Designing a minibinder against a cyclic nucleotide-binding domain

The binder covers a mixed surface on a cyclic nucleotide-binding domain-containing protein from Alphaproteobacteria. A hydrophobic patch on the target's N-terminal helix leads into loops and strands that expose backbone groups and acidic side chains, and a helix near the C-terminus completes the site.

Target sequence: MELAKVATATTQFLPFLDPAEESALLAAAPVKSFARDQVVFEQNVSLRAIFLVDDGSVRVERQDRGAMIPIAVLGAGEFFGEMSFVDGTPTSARVIADEPTRLRVIDTATVDSLTKADPGFAARLYRSIAAILAERLRLTSMRAYGDQSWG

Starting binder, 84 residues: MSEELRRKMKAFMRRNPDTSGKSNEELREEVRELVKELLKNGHSPEEILMAFDAVAKEVAKELGVTVYHFNWLFSMFLKVLEEQ

Folding the sequences together gives this model.
């Protein structure tokens, strides 16, 4: 199918990995399926993994002092869980499937194994995560001002 | 690539690519309407995806983001095109 080949140039979960590296990582990652409204993980749990959305979407919610604060909706081709993965802190938000959703789960053992085989892998992985976090931060700033007239 | 196709794709991406305040289904329906129009105008699925790729790179550069920003939207285009 030629559509899939055209598509691969645009859809990279981790923009600084080589395509072959990303394919190997995805092949190593277990797939988990979730029904609409099924909780992927709760806020404040110990969980060090990156979740890639293969299909579907998830909503990210944070409970703070009794109020539920919607944070984001993430769909196919996006990832989450990266903050806990990077720094080992408990999850900062609850993640729930917003429709039938398929996720790939990348744990620290998989990342350590790939890094041992190629030390440059970790550098490219963390660079990819950093770029996406920076992008998310910029987009949050734009939304704070985004519907204002800028000129 | 057709200038009409590029223009329509860019207008779509700049107008409302963000899911803030929109349900997944609302955005998918907007994609479906655009894809239907582009197919009716004679553009092939391959042309539509190639235009998406080119325009996403343009818009990403203008916004100072990677093309990762458009991953979810791209997957919707692919899924909608597969339905046709």
């Amino acid at each position: 199918m030629e559509l899939a080949k055209v598509a691969t140039a645009t859809t990279q979960f981790l923009p600084f990995l080589d395509p072959a590296e990303e394919s190997a990582l995805l092949a190593a990652a277990p797939v988990k399926s979730f029904a609409r409204d099924q909780v992927v993980f709760e806020q404040n749990v110990s969980l060090r993994a990156i979740f890639l959305v293969d299909d579907g979407s998830v909503r990210v919610e944070r409970q703070d002092r009794g109020a539920m604060i919607p944070i984001a909706v993430l769909g196919a081709g996006e990832f989450f869980g990266e903050m806990s993965f990077v720094d080992g802190t408990p999850t900062s938000a609850r993640v729930i499937a917003d429709e039938p959703t398929r996720l790939r789960v990348i744990d620290t053992a998989t990342v350590d194994s790939l890094t041992k085989a190629d030390p440059g892998f970790a550098a490219r992985l963390y660079r990819s995560i950093a770029a996406i976090l920076a992008e998310r931060l910029r987009l949050t700033s734009m939304r704070a001002y985004g519907d204002q007239s800028w000129g | 690539m057709s200038e009409e196709l590029r223009r329509k794709m860019k207008a779509f991406m700049r107008r409302n690519p963000d899911t803030s305040g929109k349900s997944n289904e609302e955005l998918r329906e907007e994609v479906r309407e655009l894809v239907k129009e582009l197919l009716k105008n004679g553009h092939s699925p391959e042309e539509i995806l190639m235009a998406f790729d080119a325009v996403a790179k343009e818009v990403a550069k203008e916004l100072g983001v990677t093309v990762y920003h458009f991953n979810w939207l791209f997957s919707m285009f692919l899924k909608v095109l597969e339905e046709q």

All structures and outcomes here are computed predictions of the interface, untested by experiment.

At the start, the binder's fourth helix supplies much of the contact, while its third helix rests against the target's N-terminal helix. Each variant is made from the current lead, initially this starting design, and compared with it. Swapped residues always belong to the binder, and the partners they touch belong to the target.

1. The first variant combines Glu46→Gln and Phe74→Tyr. Glu46, in the third helix, lies against the target's Leu3, and Phe74, in the fourth, covers Ala7, Thr10 and Thr11. Predicted affinity falls sharply, and no reliable bound arrangement emerges. There may be no room for a tyrosine hydroxyl at position 74, but the loss of charge at 46 could also matter.

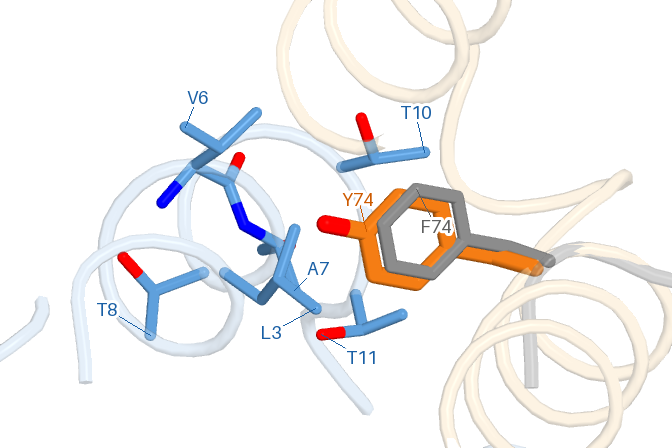
Phe74→Tyr laid onto the earlier pose near the target's Ala7, Thr10 and Thr11, with the old side chain gray, the new one orange and target residues blue. In every panel, a dashed line is a polar contact in that particular model; only those that persist from model to model count as bonds in the text.

2. Phe74→His changes only the ring that covers the target's Ala7, Thr10 and Thr11. This variant outperforms the start by a wide margin in silico and becomes the current lead. His74 keeps just the Ala7 contact, but elsewhere the binder's Thr66 and His69 gain packing against the target's Glu135, and His69 adds a hydrogen bond to it. A smaller, more polar ring plausibly suits the neighbouring threonines and lets the helix settle better.

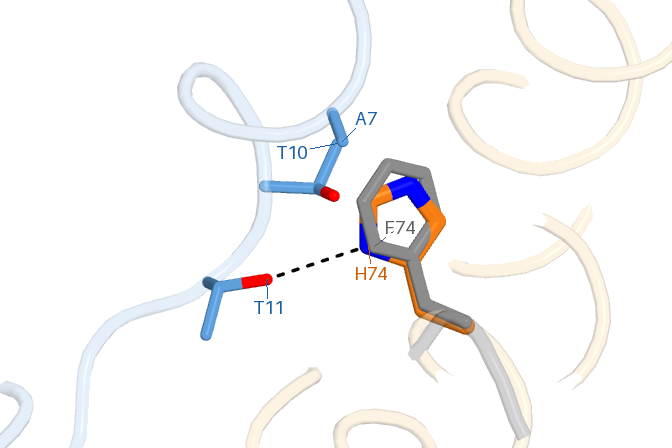
Phe74→His beside the target's Ala7, Thr10 and Thr11.

3. Tyr68→Phe and Trp72→Arg both alter the fourth helix. Tyr68 touches the target's Phe13, Glu78, Phe79 and Ile132 and hydrogen-bonds to Arg136 and the Phe79 backbone. Trp72 lies across Ser57 and Val73 through Ala76, with a main-chain hydrogen bond to Ala76. The pair is predicted to be helpful and is carried forward. Phe68 now rests on Pro15, while Arg72 bonds to the Val73 backbone and lies against Gly75 and Glu78. The binder's His69 gives up its recent gains at Glu135. A positive hydrogen-bond donor should suit exposed carbonyls beside a glutamate, though either swap could account for the improvement.

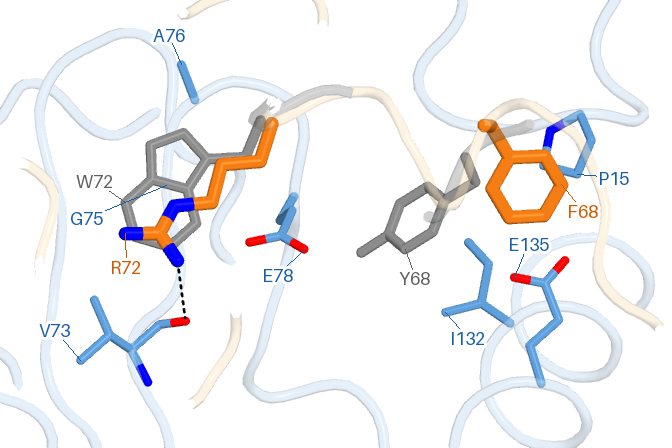
Trp72→Arg and Tyr68→Phe with the target's Pro15, Val73, Gly75, Glu78 and Ile132.

4. Arg72→Leu and Lys79→Leu replace two basic residues. Arg72 engages the target's Val73, Gly75 and Glu78, and Lys79, further along the same helix, forms a salt bridge with Asp55. The variant underperforms badly in silico, and the binder cannot be placed with confidence. Leucine's side chain offers neither charge nor hydrogen bonds, which probably matters on this acidic stretch, but the two losses cannot be separated.

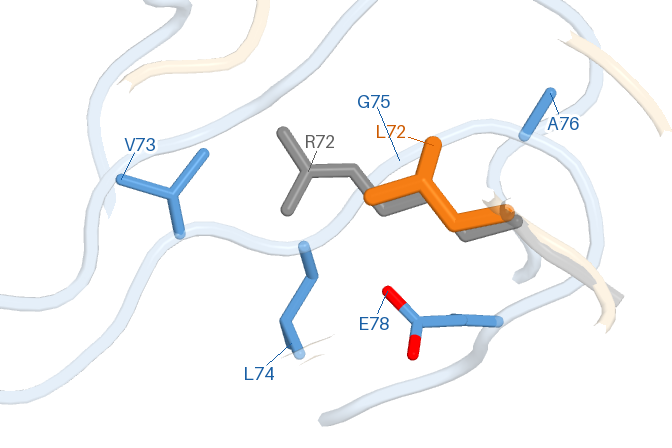
Arg72→Leu overlaid on the earlier pose, near the target's Val73, Gly75 and Glu78.

5. Asn24→Asp comes with Leu81→Ile. Asn24, in the second helix, hydrogen-bonds to the target's Glu99 and Gly56 backbone and touches Ser57. Leu81, late in the fourth helix, only grazes Leu3. Together the swaps are expected to hurt considerably. Asp24 still sits against Ser57 and Glu99 but loses the hydrogen bonds, and Ile81 makes no lasting contact. Repulsion between Asp24 and the target's Glu99 is the likeliest cause, although the isoleucine may contribute.

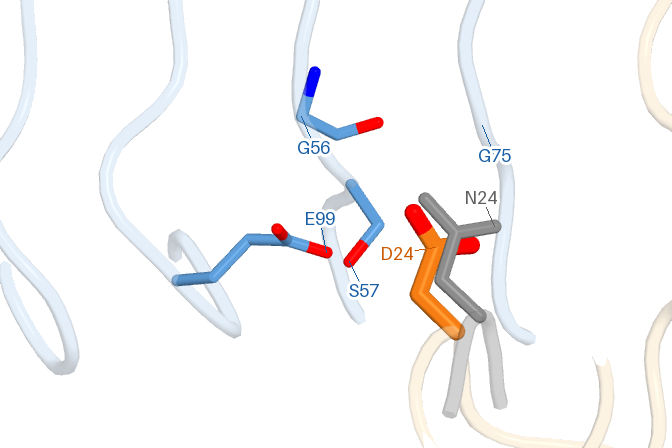
Asn24→Asp among the target's Gly56, Ser57 and Glu99.

6. Asn71→Gln and Leu78→Val lengthen one fourth-helix side chain and shorten another. Asn71 bridges the backbones of the target's Gln12 and Gly77 with hydrogen bonds, and Leu78 leans on Leu3. Predicted affinity falls. Gln71 still touches Gly77 but bonds to the Thr10 backbone instead, while Val78 leaves Leu3 and merely brushes Ala7. The longer amide seems to overshoot the bridge, and valine may be too short for its patch.

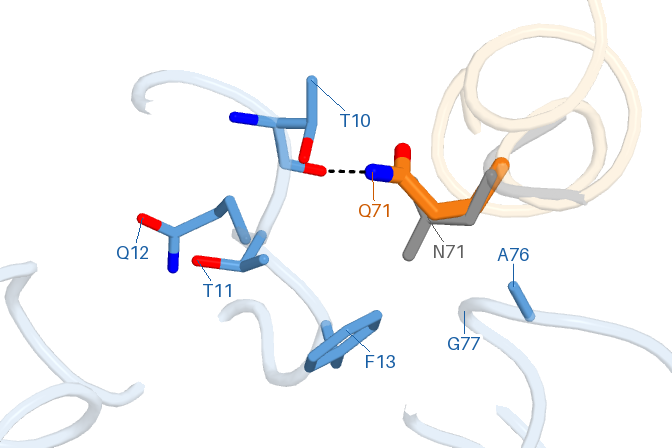
Asn71→Gln with the target's Thr10, Gln12 and Gly77.

7. Arg72→Gln, on its own, puts a neutral amide where arginine meets the target's Val73 backbone, Gly75 and Glu78. The swap is predicted to be very harmful, leaving no well-defined complex. Here the loss can be assigned to position 72. Polarity alone is evidently insufficient in the current lead, which suggests a need for arginine's reach, its charge or both.

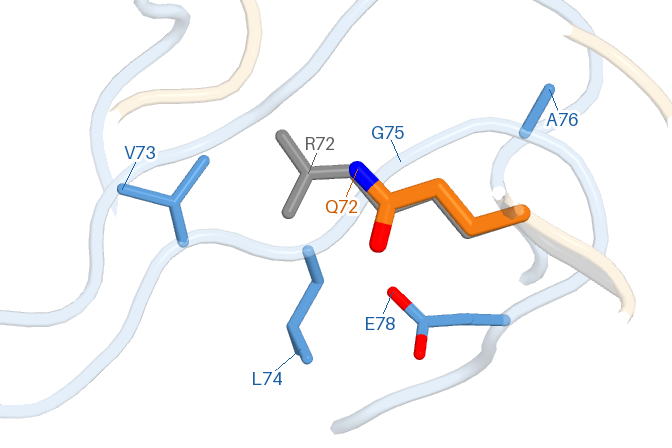
Arg72→Gln placed on the earlier pose beside the target's Val73, Gly75 and Glu78.

8. Val65→Glu is paired with Arg72→Met. Val65, in the loop before the fourth helix, contacts the target's Glu135 and Leu139, while Arg72 reaches Val73, Gly75 and Glu78. Predicted affinity drops steeply, and the binder's position becomes uncertain. Methionine is long but lacks arginine's charged, hydrogen-bonding tip, and Glu65 would bring a negative charge close to the target's Glu135. Either could be enough.

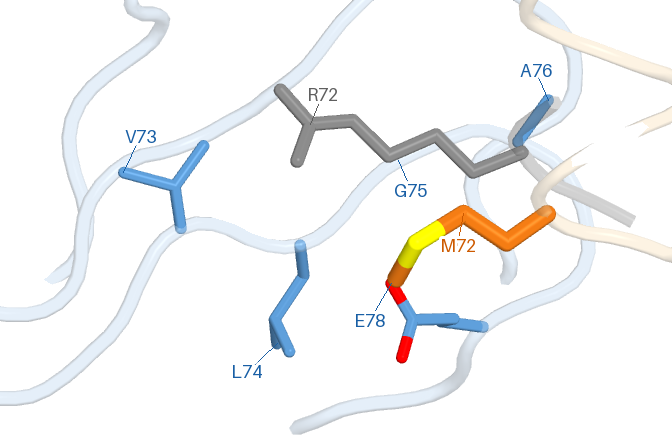
Arg72→Met near the target's Val73 through Ala76 and Glu78.

9. Asn24→Phe and Phe68→Leu change separate parts of the interface: Asn24 bonds to the target's Gly56 and Glu99, and Phe68 rests on Pro15. In silico the variant falls far short of the current lead, with no dependable binding mode. A phenyl ring cannot reproduce the asparagine's hydrogen bonds, and leucine may fit a proline less well than a flat ring does, though neither idea is tested alone.

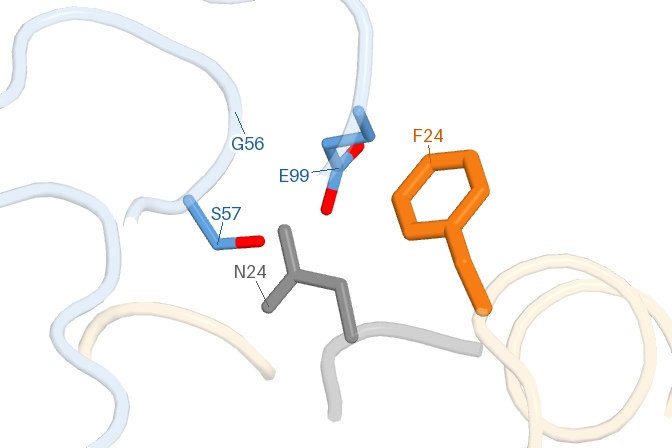
Asn24→Phe with the target's Gly56, Ser57 and Glu99.

10. Ser20→Trp is combined with Leu81→Met. The loop residue Ser20 touches the target's Ala72 and pairs backbone to backbone with Val73, while Leu81 skims Leu3. Predicted affinity is essentially unchanged, so the current lead stays. Trp20 keeps the serine's contacts and also reaches Arg136, Leu139 and Arg143, and Met81 remains marginal. Elsewhere the binder's Glu46 comes near the target's like-charged Glu2, which might offset the added packing, but the contacts give no clear explanation.

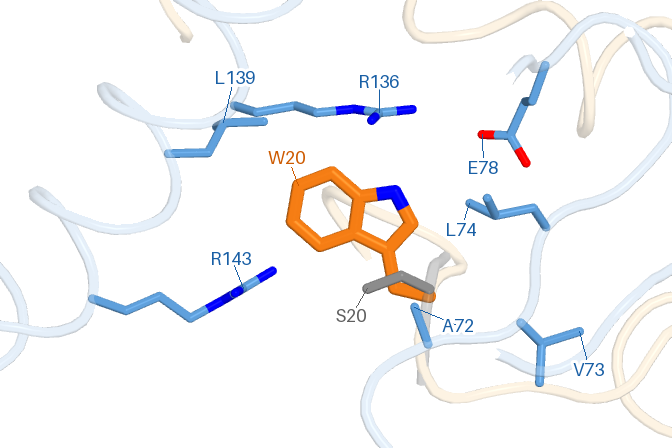
Ser20→Trp with the target's Ala72, Val73, Arg136, Leu139 and Arg143.

11. Ser20→Thr and Lys22→Glu fall in the same binder loop. Ser20 makes the main-chain bond to the target's Val73, which Lys22 only just reaches. The combination is expected to hurt severely, and it yields no trustworthy placement. A branched threonine might distort the loop, or the reversed charge might disfavour an already acidic surface. These modest side-chain contacts do not settle the question.

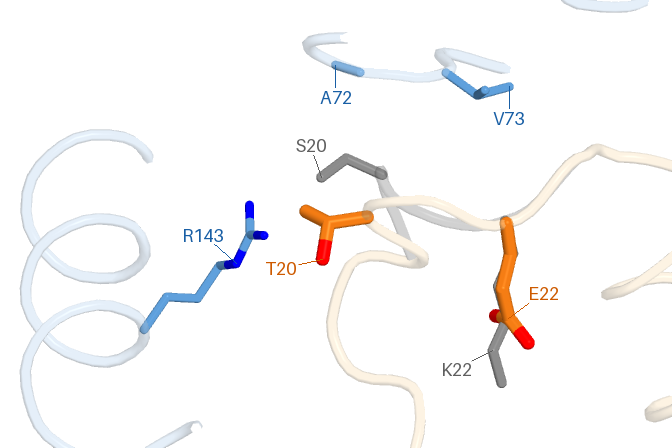
Ser20→Thr and Lys22→Glu set on the earlier pose near the target's Ala72, Val73 and Arg143.

12. Leu81→Phe enlarges a side chain that makes only glancing contact with the target's Leu3. It is predicted to be harmless but brings no gain, and it is not kept. Phe81 touches Leu3 just as lightly. Together with the methionine variant, this suggests a rim position that tolerates several hydrophobic shapes.

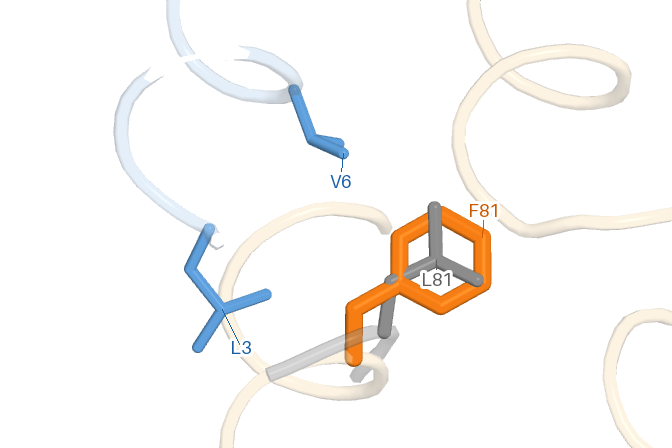
Leu81→Phe beside the target's Leu3 and Val6.

13. Arg72→Trp restores the starting residue, accompanied by Ser75→Ala. Arg72 holds the target's Val73 backbone, and Ser75, a helical turn away, brushes Ala76. The variant underperforms heavily in silico and has no convincing docked arrangement. Tryptophan was accommodated earlier, when the binder had Tyr68 and Ser75, so its fit may depend on those neighbours, or losing the serine may be costly in itself.

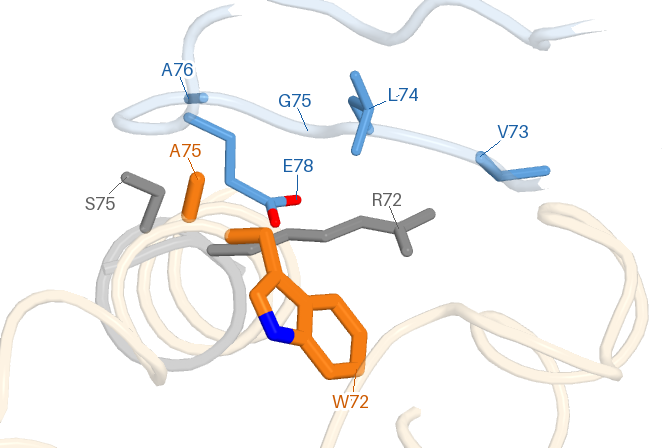
Arg72→Trp and Ser75→Ala along the target's Val73 through Ala76 and Glu78.

14. Phe68→Asp and Leu78→Tyr replace the side chains resting on the target's Pro15 and Leu3, respectively. The pair is predicted to be strongly harmful, and the geometry of the complex is unresolved. Aspartate would put a charge against a nonpolar ring, with the target's Glu135 nearby, while tyrosine may crowd the Leu3 patch. Both are plausible liabilities.

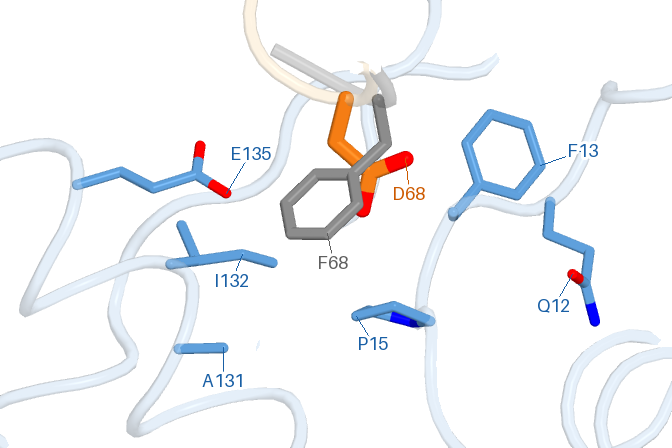
Phe68→Asp superimposed on the earlier pose near the target's Phe13, Pro15, Ile132 and Glu135.

15. Asn24→His alone changes the residue that touches the target's Ser57 and bonds to Gly56 and Glu99. The variant underperforms in silico. His24 retains a hydrogen bond to Glu99 and makes one through its backbone to Asp98, but loses Gly56 and Ser57. The binder's Arg72 also loses its bond to Val73. The bulkier ring may shift the binder, so the compact amide appears to fit better.

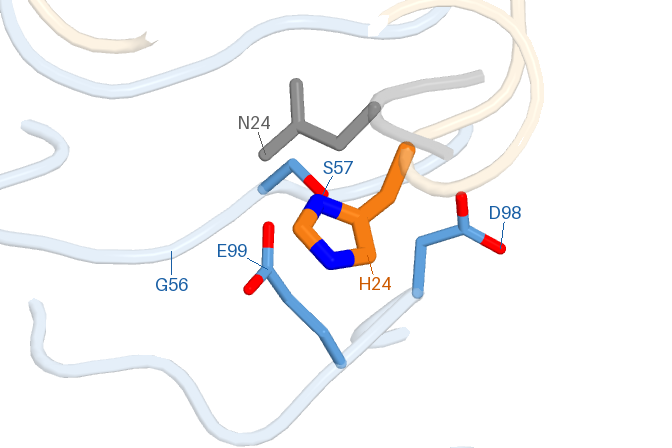
Asn24→His among the target's Gly56, Ser57, Asp98 and Glu99.

16. Arg28→Ile and Asn71→Val introduce branched hydrophobic residues. Arg28, in the second helix, scarcely meets the target's Glu99, whereas Asn71 ties together the Gln12 and Gly77 backbones. Predicted affinity falls a long way, with no reliable complex to inspect. Valine cannot form that bridge, an explanation consistent with the glutamine variant, although both carry a second swap.

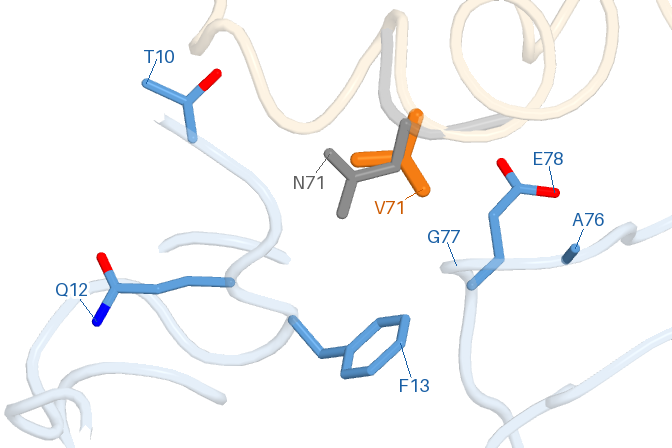
Asn71→Val mapped onto the earlier pose beside the target's Gln12, Phe13 and Gly77.

17. Pro17→Val is made together with Leu49→Val. Pro17 sits in a loop and grazes the target's Leu139, while Leu49, in the third helix, contacts Ala7. The pair is expected to help, and both swaps are kept. Val17 still only grazes Leu139, but Val49 nestles against Leu3, Val6 and Ala7, and the binder's Leu81 now packs against Leu3. The shorter side chain at 49 may let the helices sit closer, though removing the proline could also relax the loop.

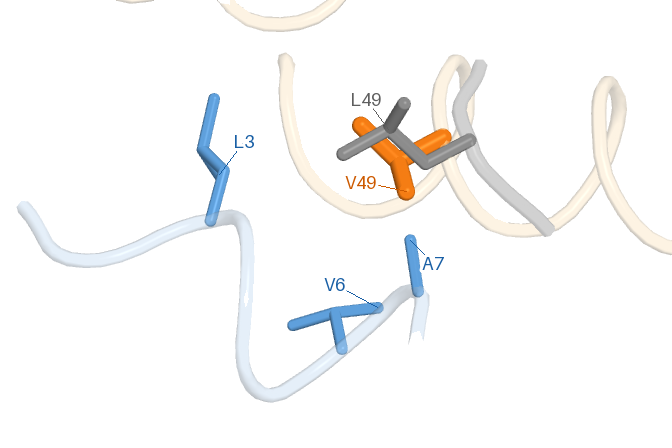
Leu49→Val against the target's Leu3, Val6 and Ala7.

The best design overall is variant 17, which carries Pro17→Val, Leu49→Val, Tyr68→Phe, Trp72→Arg and Phe74→His. It far outperforms the start in silico, and its interface is predicted with confidence.

Final binder: MSEELRRKMKAFMRRNVDTSGKSNEELREEVRELVKELLKNGHSPEEIVMAFDAVAKEVAKELGVTVFHFNRLHSMFLKVLEEQ

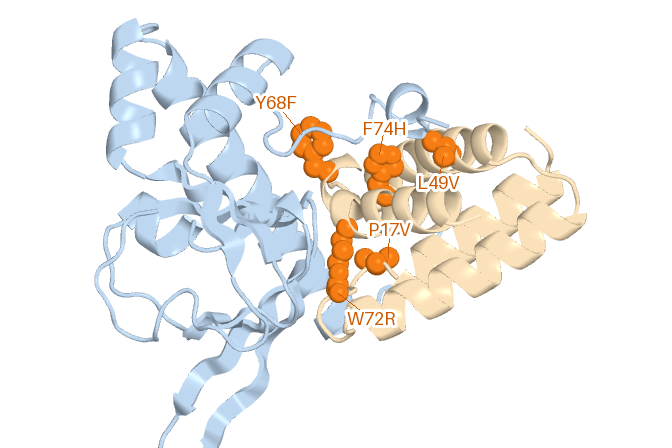
The whole final complex, with the target pale blue, the binder pale orange and side chains that differ from the start as orange spheres.

The predictions favor a binder that meets the middle of this site with well-fitted polar side chains. Arg72 bonds to the target's Val73 backbone beside Glu78, Asn24 links Gly56 and Glu99, and Asn71 bridges Gln12 and Gly77. Single swaps support the first two, while the case for Asn71 rests on paired swaps. At binder position 74, histidine is strongly preferred to phenylalanine, and in the final model it hydrogen-bonds to the target's Thr10.

Around that centre, the favored design covers nonpolar patches with hydrophobic side chains. The binder's Val49, Leu78 and Leu81 gather on the target's Leu3, with Val49 extending to Val6 and Ala7. Its Phe68 covers Leu14 and Pro15, and its Val65 meets Leu139. Salt bridges from binder Asp18 to target Arg143 and from binder Lys79 to target Asp55 are present in both the first and final models.

The predictions argue against giving up arginine at binder position 72 in this setting, or exchanging the asparagines for larger or hydrophobic residues. They also suggest caution with new acidic residues, since variants adding one at 22, 24, 65 or 68 all fare far worse, albeit always alongside another swap. Extra bulk at 20 or 81 is tolerated without benefit, so matching the target's backbone groups and charges appears to count for more than covering additional surface.